Biochemist: The target is a scramblase from Actinomadura, possibly a single domain of it.

Target sequence: MSTLYTAPLLRVHKGSVTDAHGTPLATVRDRGGAGWRGALDAVNPGAASGFARAVDVLDPWNRPLFAVARDSSHLRRAVTHVLRPDGAQLGSVGMDSRRGRPFYPIHDPYGTHVGEVRPVGPRKGAGGQDGGAGVAGLAGQALRKAARGVQSLVFGGTFDITDRIGTVHGRIDCEWPATKDEPYTVAFQPGTPEPLRFLGLASALALDVVRGLGS

Starting minibinder: MSELEILDKAFEKLMKKFYKFALKKKKAGASKEEIEFLKEIFEEMQTAYFLIAEILEEEEEKERRRRR

Here is the predicted structure of the unmutated complex.
């Protein structure tokens, strides 16, 4: 039986998280209002302090598993925190960029760099393994222009989840532009190491935290 | 520094407005070709935004070092 933490493919749609067969694994519940910030503070004082928006991830029996909380509405300076129900840190997902390309470093609760989320696309324009225009499957015309384009996780698109040395362990696939009515998926290779498997999943669920930026 | 901060915020607002425009077009049934064109424009905007962000971070680091 697949669980949220073991399913190789997760489909997220309107806060419902399922496996490839439609089996319910979790629910993502938006806490984006001031009242939810207050409730999180009541459980663990200071845990929600400064958070612009948060979601709870619940099991199929509505028991809390963890929360994903963004500390700012600012696109590039916000850190997304992954929290236990009691407010303790489980890790974080930042946002940084180099030469105009974003990446989202993932850290464990001790600040150790675990891996990152990064856009899939014009790897070749950025000095990837392929010396040419790259993959035709990324939409032919867009591929020829991909060296100039970049995708950001908060707006949707396709992203790799990598470890510290750049090995791809997972993929986030979301439409651009992302509507609330469209599902997105998170896929993981077998044997993806922890805590990258967990924090990579949490990174993808951050889409529900930030989709209000698009609406 | 405050000029770059103003530009950063204005650019972020522009990106958000353009994204909302693209959402509206998609919900109204815009073709795949039209959506792809909008995506290309947006990706150029994002590249510029992140380059501006890198300049701002460099300026902030310089200020921090002067205060030490």
């Amino acid at each position: 039986m697949s669980t949220l933490y073991t399913a190789p493919l997760l489909r997220v749609h309107k806060g419902s998280v399922t496996d490839a067969h439609g089996t319910p694994l979790a629910t993502v519940r938006d806490r984006g209002g001031a009242g939810w910030r207050g409730a999180l503070d009541a459980v663990n004082p200071g845990a929600a302090s400064g958070f612009a928006r948060a979601v709870d991830v619940l099991d199929p029996w509505n028991r809390p598993l963890f929360a994903v909380a963004r500390d700012s509405s600012h696109l590039r300076r916000a850190v997304t925190h992954v929290l236990r129900p009691d407010g303790a840190q489980l890790g974080s997902v930042g946002m940084d960029s180099r030469r105009g390309r974003p990446f989202y470093p993932i850290h464990d609760p001790y600040g150790t760099h675990v891996g990152e989320v990064r856009p899939v696309g014009p790897r070749k324009g950025a000095g990837g393994q392929d010396g040419g225009a790259g993959v035709a499957g990324l939409a032919g015309q867009a591929l020829r222009k991909a060296a100039r384009g970049v995708q950001s996780l908060v707006f949707g698109g396709t992203f790799d989840i990598t470890d510290r040395i750049g090995t791809v362990h997972g993929r986030i696939d979301c439409e651009w532009p992302a509507t609330k009515d469209e599902p997105y998926t998170v896929a993981f290779q077998p044997g993806t190491p922890e805590p990258l498997r967990f924090l990579g999943l949490a990174s993808a669920l951050a889409l529900d935290v930030v989709r209000g930026l698009g609406s | 520094m405050s000029e770059l901060e103003i530009l950063d915020k204005a650019f972020e607002k522009l990106m958000k407005k353009f994204y909302k425009f693209a959402l509206k077009k998609k919900k109204a049934g815009a073709s795949k070709e039209e959506i792809e064109f909008l995506k290309e424009i947006f990706e150029e905007m994002q590249t510029a935004y992140f380059l501006i962000a890198e300049i701002l971070e460099e300026e902030e680091e310089k200020e921090r070092r002067r205060r030490r």

Structural biologist: Every structure and binding outcome here is predicted from a model, not measured.

Biochemist: What does D8E, in the binder's first helix, do?

Structural biologist: Predicted affinity rises, and this candidate becomes the parent sequence. Both acids form a salt bridge with target R76, but glutamate is one carbon longer. That reach may let the helix settle better, since binder E12 now meets target H74 and binder K16 hydrogen-bonds to the backbone of target S73.

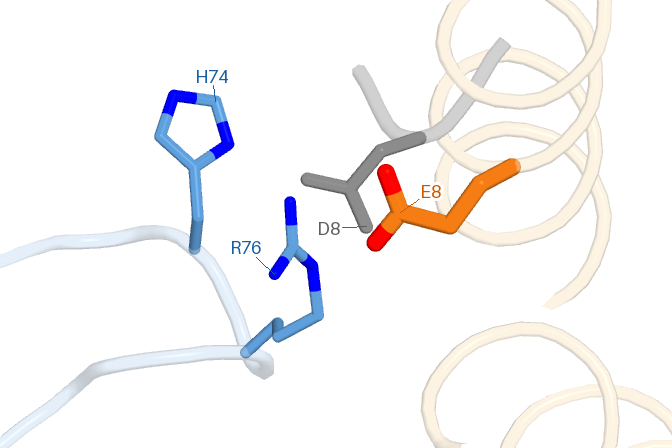
D8E is shown near target H74 and R76, with the old side chain gray, the new one orange and target residues blue. These views use one predicted model apiece and draw its polar contacts as dashes; a bond that most other predictions lack is treated as absent in the text.

Biochemist: And L23V, further along that helix?

Structural biologist: It is predicted to be tolerated, without gain, so the parent sequence stays. Valine rests against target P177 as leucine does, suggesting that a smaller hydrophobic group suffices.

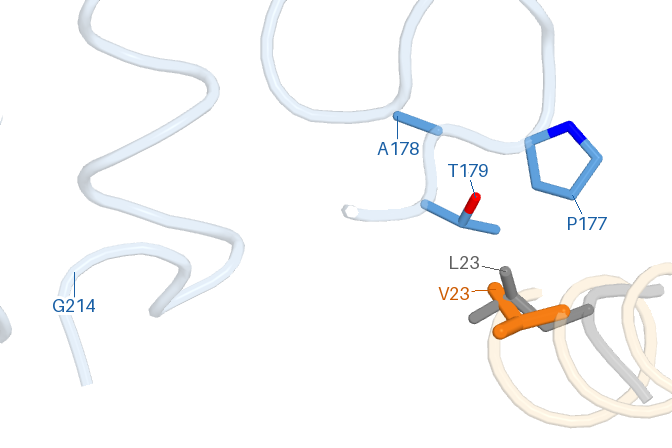
L23V is shown with target P177, A178 and T179.

Biochemist: What about reversing a charge with E8K?

Structural biologist: That is expected to hurt. The salt bridge to target R76 disappears, the binder shifts, and its E12 leaves target H74 and L75. Lysine probably suits this positively charged neighborhood poorly, and binder E8 is retained.

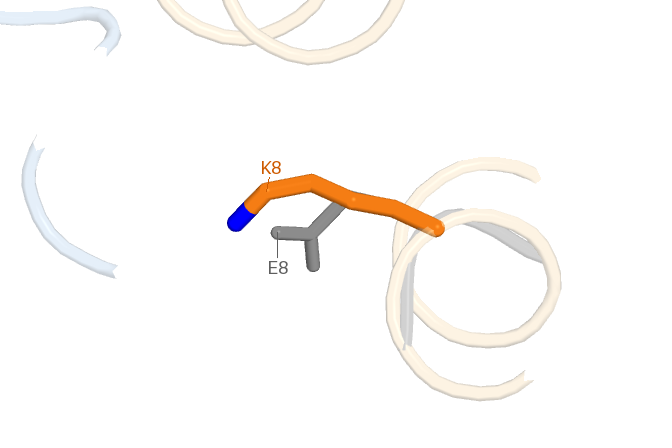
E8K is shown with the old binder laid onto the new pose.

Biochemist: How does R68Q, at the binder's C-terminus, fare?

Structural biologist: Predicted affinity hardly moves, and the change is left out. Neither side chain makes lasting contact with the target from this tail.

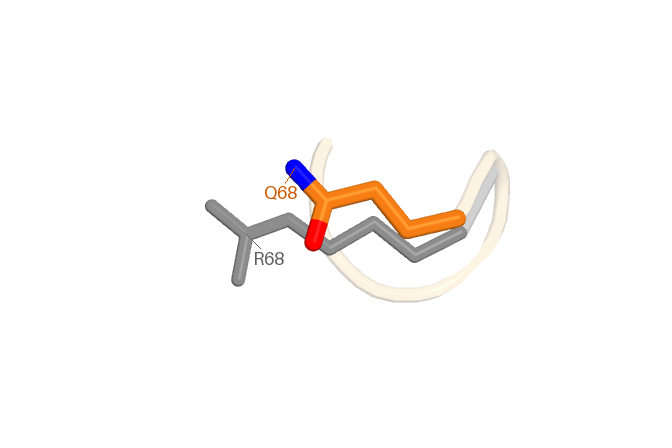
R68Q is shown with the old binder superimposed on the new pose.

Biochemist: And E44R, in the second helix?

Structural biologist: The calculation is indifferent, so the parent sequence stands. Glutamate only grazes target K145 and A146, and arginine merely brushes the same region, which may explain why the charge matters little.

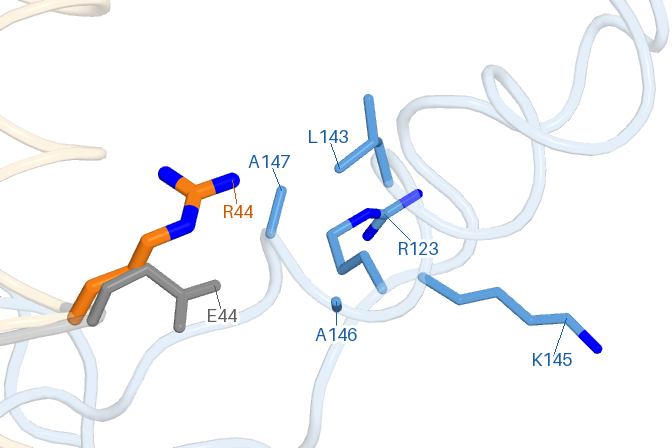
E44R is shown with target L143, K145, A146 and A147.

Biochemist: Suppose E12L and Y19F in the first helix come with I35Q and E54R in the second?

Structural biologist: Predicted affinity falls sharply, and the set is dropped. Binder L12 loses target H74 and L75, while F19, lacking tyrosine's hydroxyl, keeps its packing but loses hydrogen bonds to the target backbone at F155 and A178. Binder Q35 scarcely reaches target W176, and binder R54 gives up the backbone bonds to target R98, R99 and G100. The binder also moves, and no single change can be blamed.

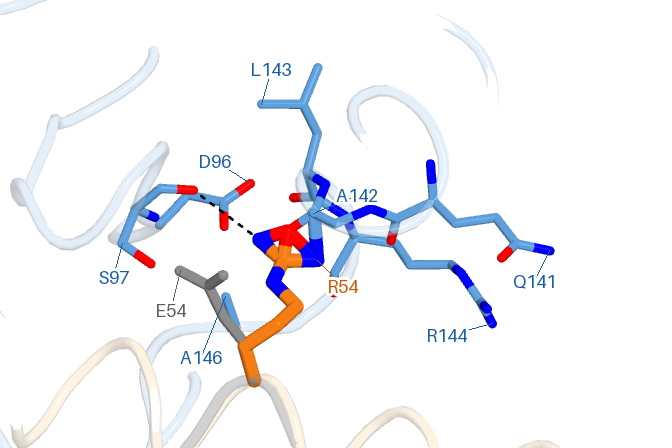
E54R is shown near target S97, L143 and R144, with the old binder laid onto the new pose.

Biochemist: What of A22Q, K32N, E43L and A53S, spread over both helices?

Structural biologist: They are strongly disfavored by the calculation and are discarded. Binder Q22 gains a hydrogen bond to target W176, but L43 in the binder abandons target G149 and V150, and binder S53 only skims target R76. Binder position 32 has no steady contact either way. The pose shifts and first-helix contacts are lost, so the cost may be spread widely.

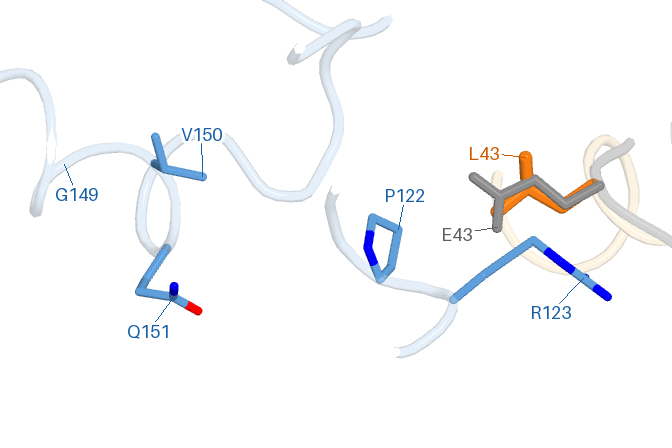
E43L is shown with target P122, G149 and V150.

Biochemist: How about E5Q and L23H in the first helix, with E43F and T47Y in the second?

Structural biologist: This candidate is predicted to be damaging and is not kept. Neutralizing binder E5 removes a salt bridge to target R76. In a shifted pose, binder F43 lies against target G121 and P122 instead of G149 and V150. New contacts from binder H23 to target A178 and T179, and firmer packing of binder Y47 against target G100, apparently do not compensate.

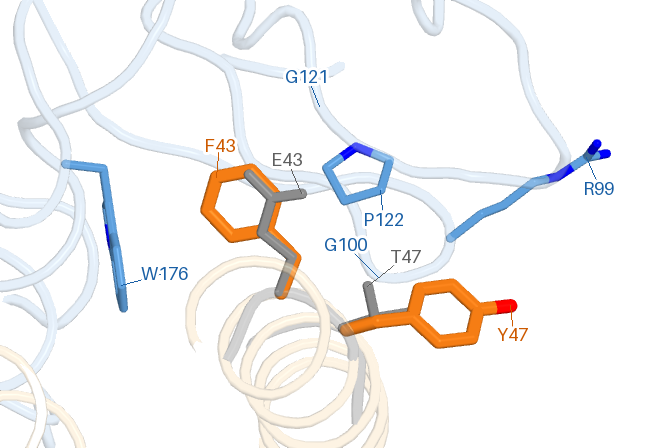
E43F and T47Y are shown near target G100, G121 and P122, with the old binder overlaid.

Biochemist: And M15A in the first helix, with F42Y, E44K and E54D in the second?

Structural biologist: These are expected to hurt badly, so none is adopted. Binder positions 15 and 44 lose their light contacts, and binder Y42 keeps target W176 but loses F155. Binder D54 still bonds to target S97 but seems too short to hold the neighboring loop backbone as glutamate does. The pose shifts too, and the contributions cannot be separated.

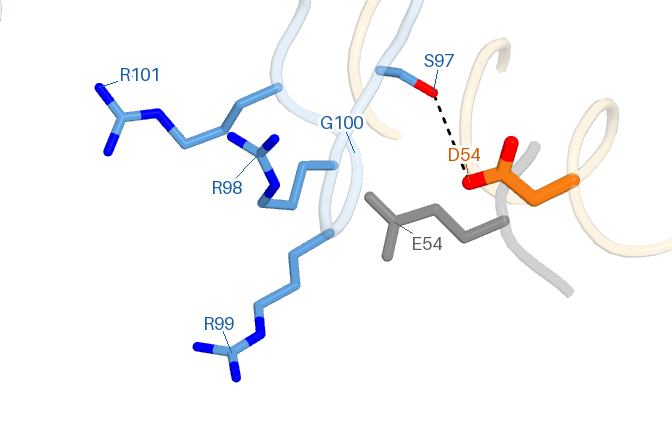
E54D is shown with target S97 through R101.

Biochemist: What happens with E8D, K17A, E54D and E59R, again across both helices?

Structural biologist: Predicted affinity falls, and the parent sequence stays. Binder D8 pairs with target R77 instead of R76. Binder D54 picks up target R76 but loses the backbone bonds to R98 and R99. Binder positions 17 and 59 have no stable contacts, making the shortened acids the likelier cause.

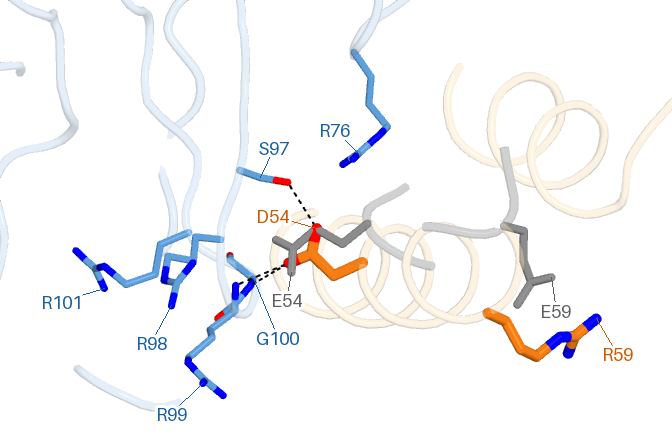
E54D and E59R are shown with target R76 and S97 through R101.

Biochemist: What about E12D and L23V, plus E40D and E44V in the second helix?

Structural biologist: They are predicted to be tolerated, with no advantage, and are not carried forward. Binder D12 holds target H74 and L75, and binder V23 keeps target P177. Binder D40 adds a salt bridge to target R144, and binder V44 meets target A147. The contacts do not explain why these additions bring no gain.

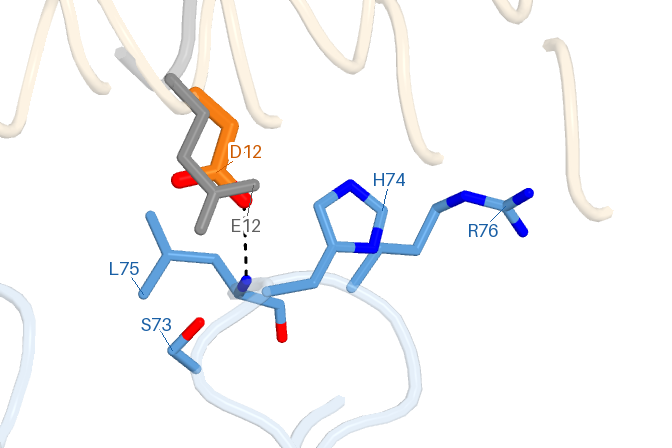
E12D is shown with target S73 through R76.

Biochemist: And E5D near the N-terminus, with E40Y, E43D and E44W?

Structural biologist: The calculation disfavors this candidate, so it is set aside. Binder D5 loses the salt bridge to target R76, and binder D43 keeps target V150 but not G149. Neither new aromatic ring finds a steady partner. The shorter acids may simply lack reach.

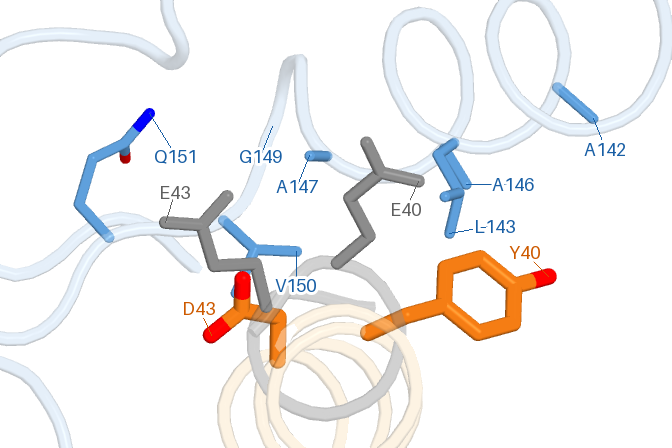
E40Y and E43D are shown with target L143, G149 and V150.

Biochemist: What does E57Q do, late in the second helix?

Structural biologist: Predicted affinity is about level, and the parent sequence stands. A salt bridge to target R76 goes, but other binder acids also pair with that arginine, perhaps making this one dispensable.

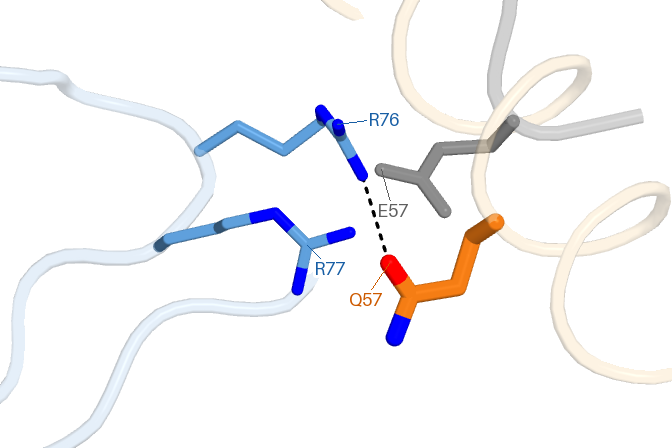
E57Q is shown with target R76 and R77.

Biochemist: How do E43Y, E54S, E57L and E60F fare together on that helix?

Structural biologist: They are predicted to be damaging and are dropped. Binder Y43 moves to target G121 and P122, while binder S54 keeps target S97 but loses the loop backbone. Replacing binder E57 and E60 removes their salt bridges to target R76, and for E60 also to R77. The pose shifts, plausibly because so many polar links go at once.

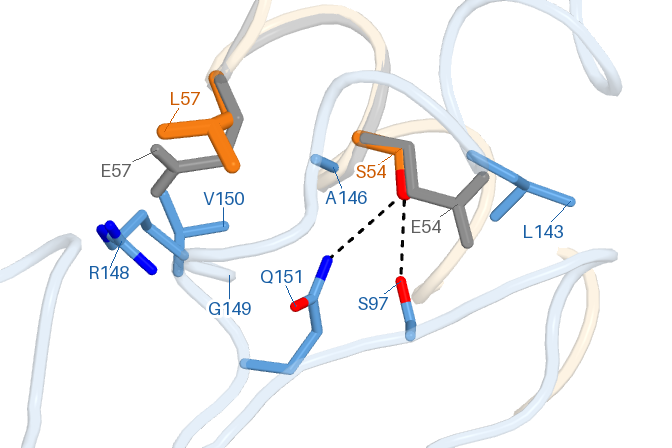
E54S and E57L are shown near target S97, A146 and R148, with the old binder overlaid.

Biochemist: And K27A, in the first helix?

Structural biologist: It is predicted to be neutral and is not taken up. Lysine only brushes target T179, so there seems little to lose.

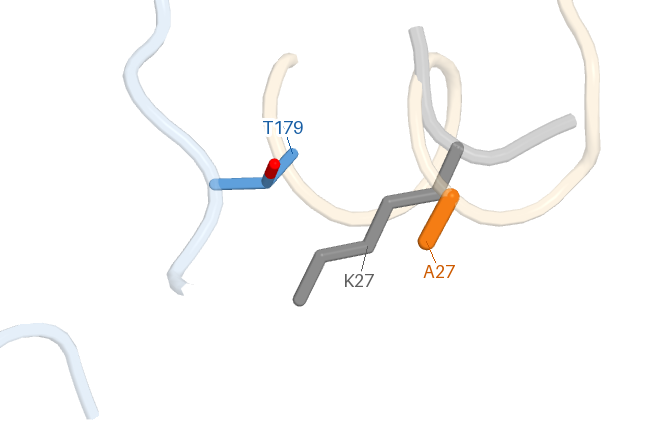
K27A is shown with target T179.

Biochemist: What about Q46L, midway along the second helix?

Structural biologist: It is predicted to be tolerated, leaving the parent sequence unchanged. Glutamine's hydrogen bond to the backbone of target V150 gives way to packing against target V150, Q151 and S152, apparently an even trade.

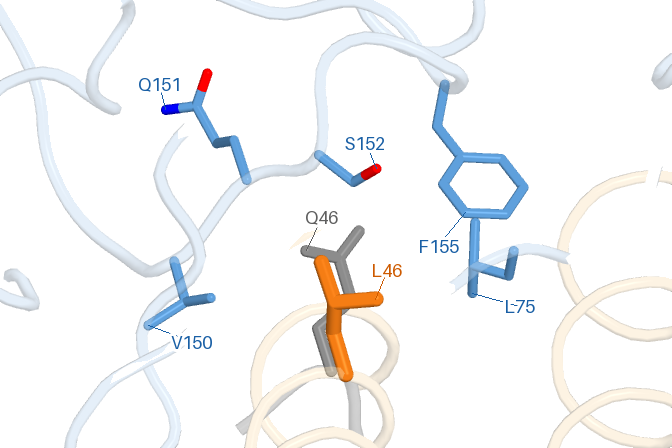
Q46L is shown with target V150, Q151 and S152.

Biochemist: What does E54S do alone?

Structural biologist: It is expected to hurt, so glutamate stays. Serine hydrogen-bonds to target S97 and the G100 backbone, but loses R98 and R99. This suggests that glutamate's length and carboxylate let it engage several backbone groups of the loop at once, which a short hydroxyl side chain cannot match.

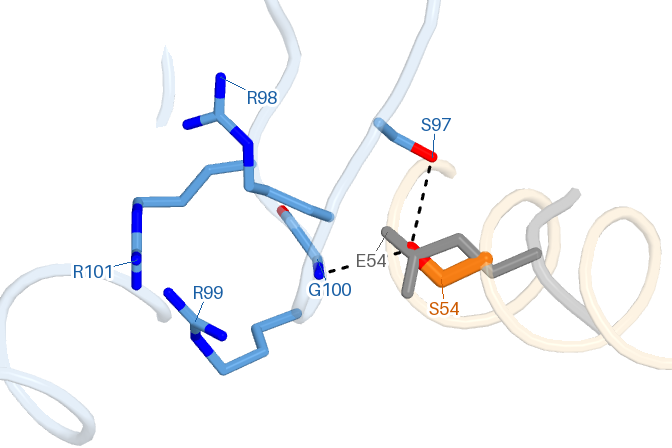
E54S is shown with target S97 through R101.

Biochemist: And E12D and L23V combined with Q46F and F50N?

Structural biologist: Predicted affinity rises greatly, and this becomes the parent sequence. Binder F46 lies against target V150, Q151 and S152. Binder N50 gives up part of phenylalanine's broad packing but hydrogen-bonds to target R76 and the G100 backbone. Binder D12 and V23 largely preserve the earlier contacts. Both also appear in a neutral candidate, so the changes at 46 and 50 are the likelier source of the gain, though neither is isolated.

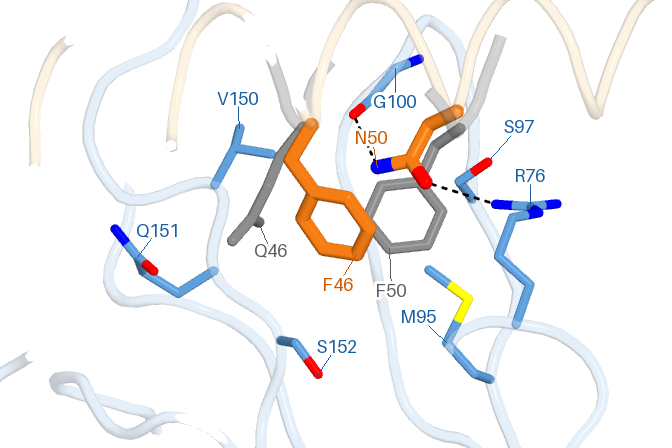
F50N and Q46F are shown with target R76, G100, V150, Q151 and S152.

Biochemist: Which candidate is best overall?

Structural biologist: That one, carrying D8E, E12D, L23V, Q46F and F50N. The calculation strongly favors it over the start, and its interface is confidently modelled.

Final sequence: MSELEILEKAFDKLMKKFYKFAVKKKKAGASKEEIEFLKEIFEEMFTAYNLIAEILEEEEEKERRRRR

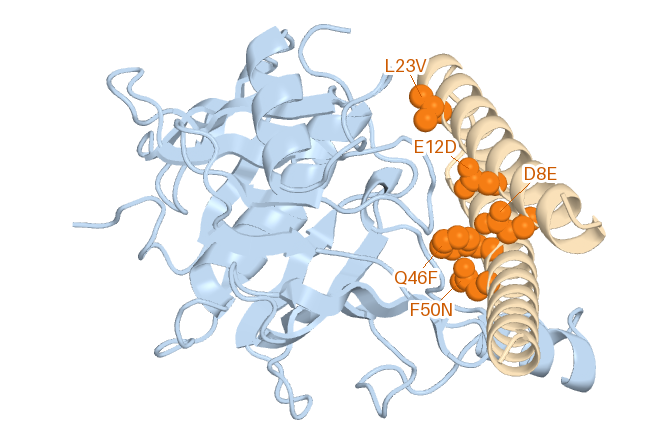
The final complex is shown with the target pale blue, the binder pale orange and side chains that differ from the start as orange spheres.

Biochemist: So what does this target want from a binder?

Structural biologist: On the first helix, the predictions favor glutamate at 8 and an acid at 12, facing the target's S73 to R77 loop. Binder Y19 and F42 supply aromatic packing against target F155 and W176, valine suffices at binder 23, and binder K26 pairs with target E175 and E182. On the second helix, they favor F46 together with polar N50, and glutamate at 54 to hold the target backbone from R98 to G100.

The clearest things to avoid, on these predictions, are lysine at binder 8 and serine at 54. Other replacements of binder E54, and those of E5 or E43, occur only in disfavored combinations, so they warrant caution without being individually to blame.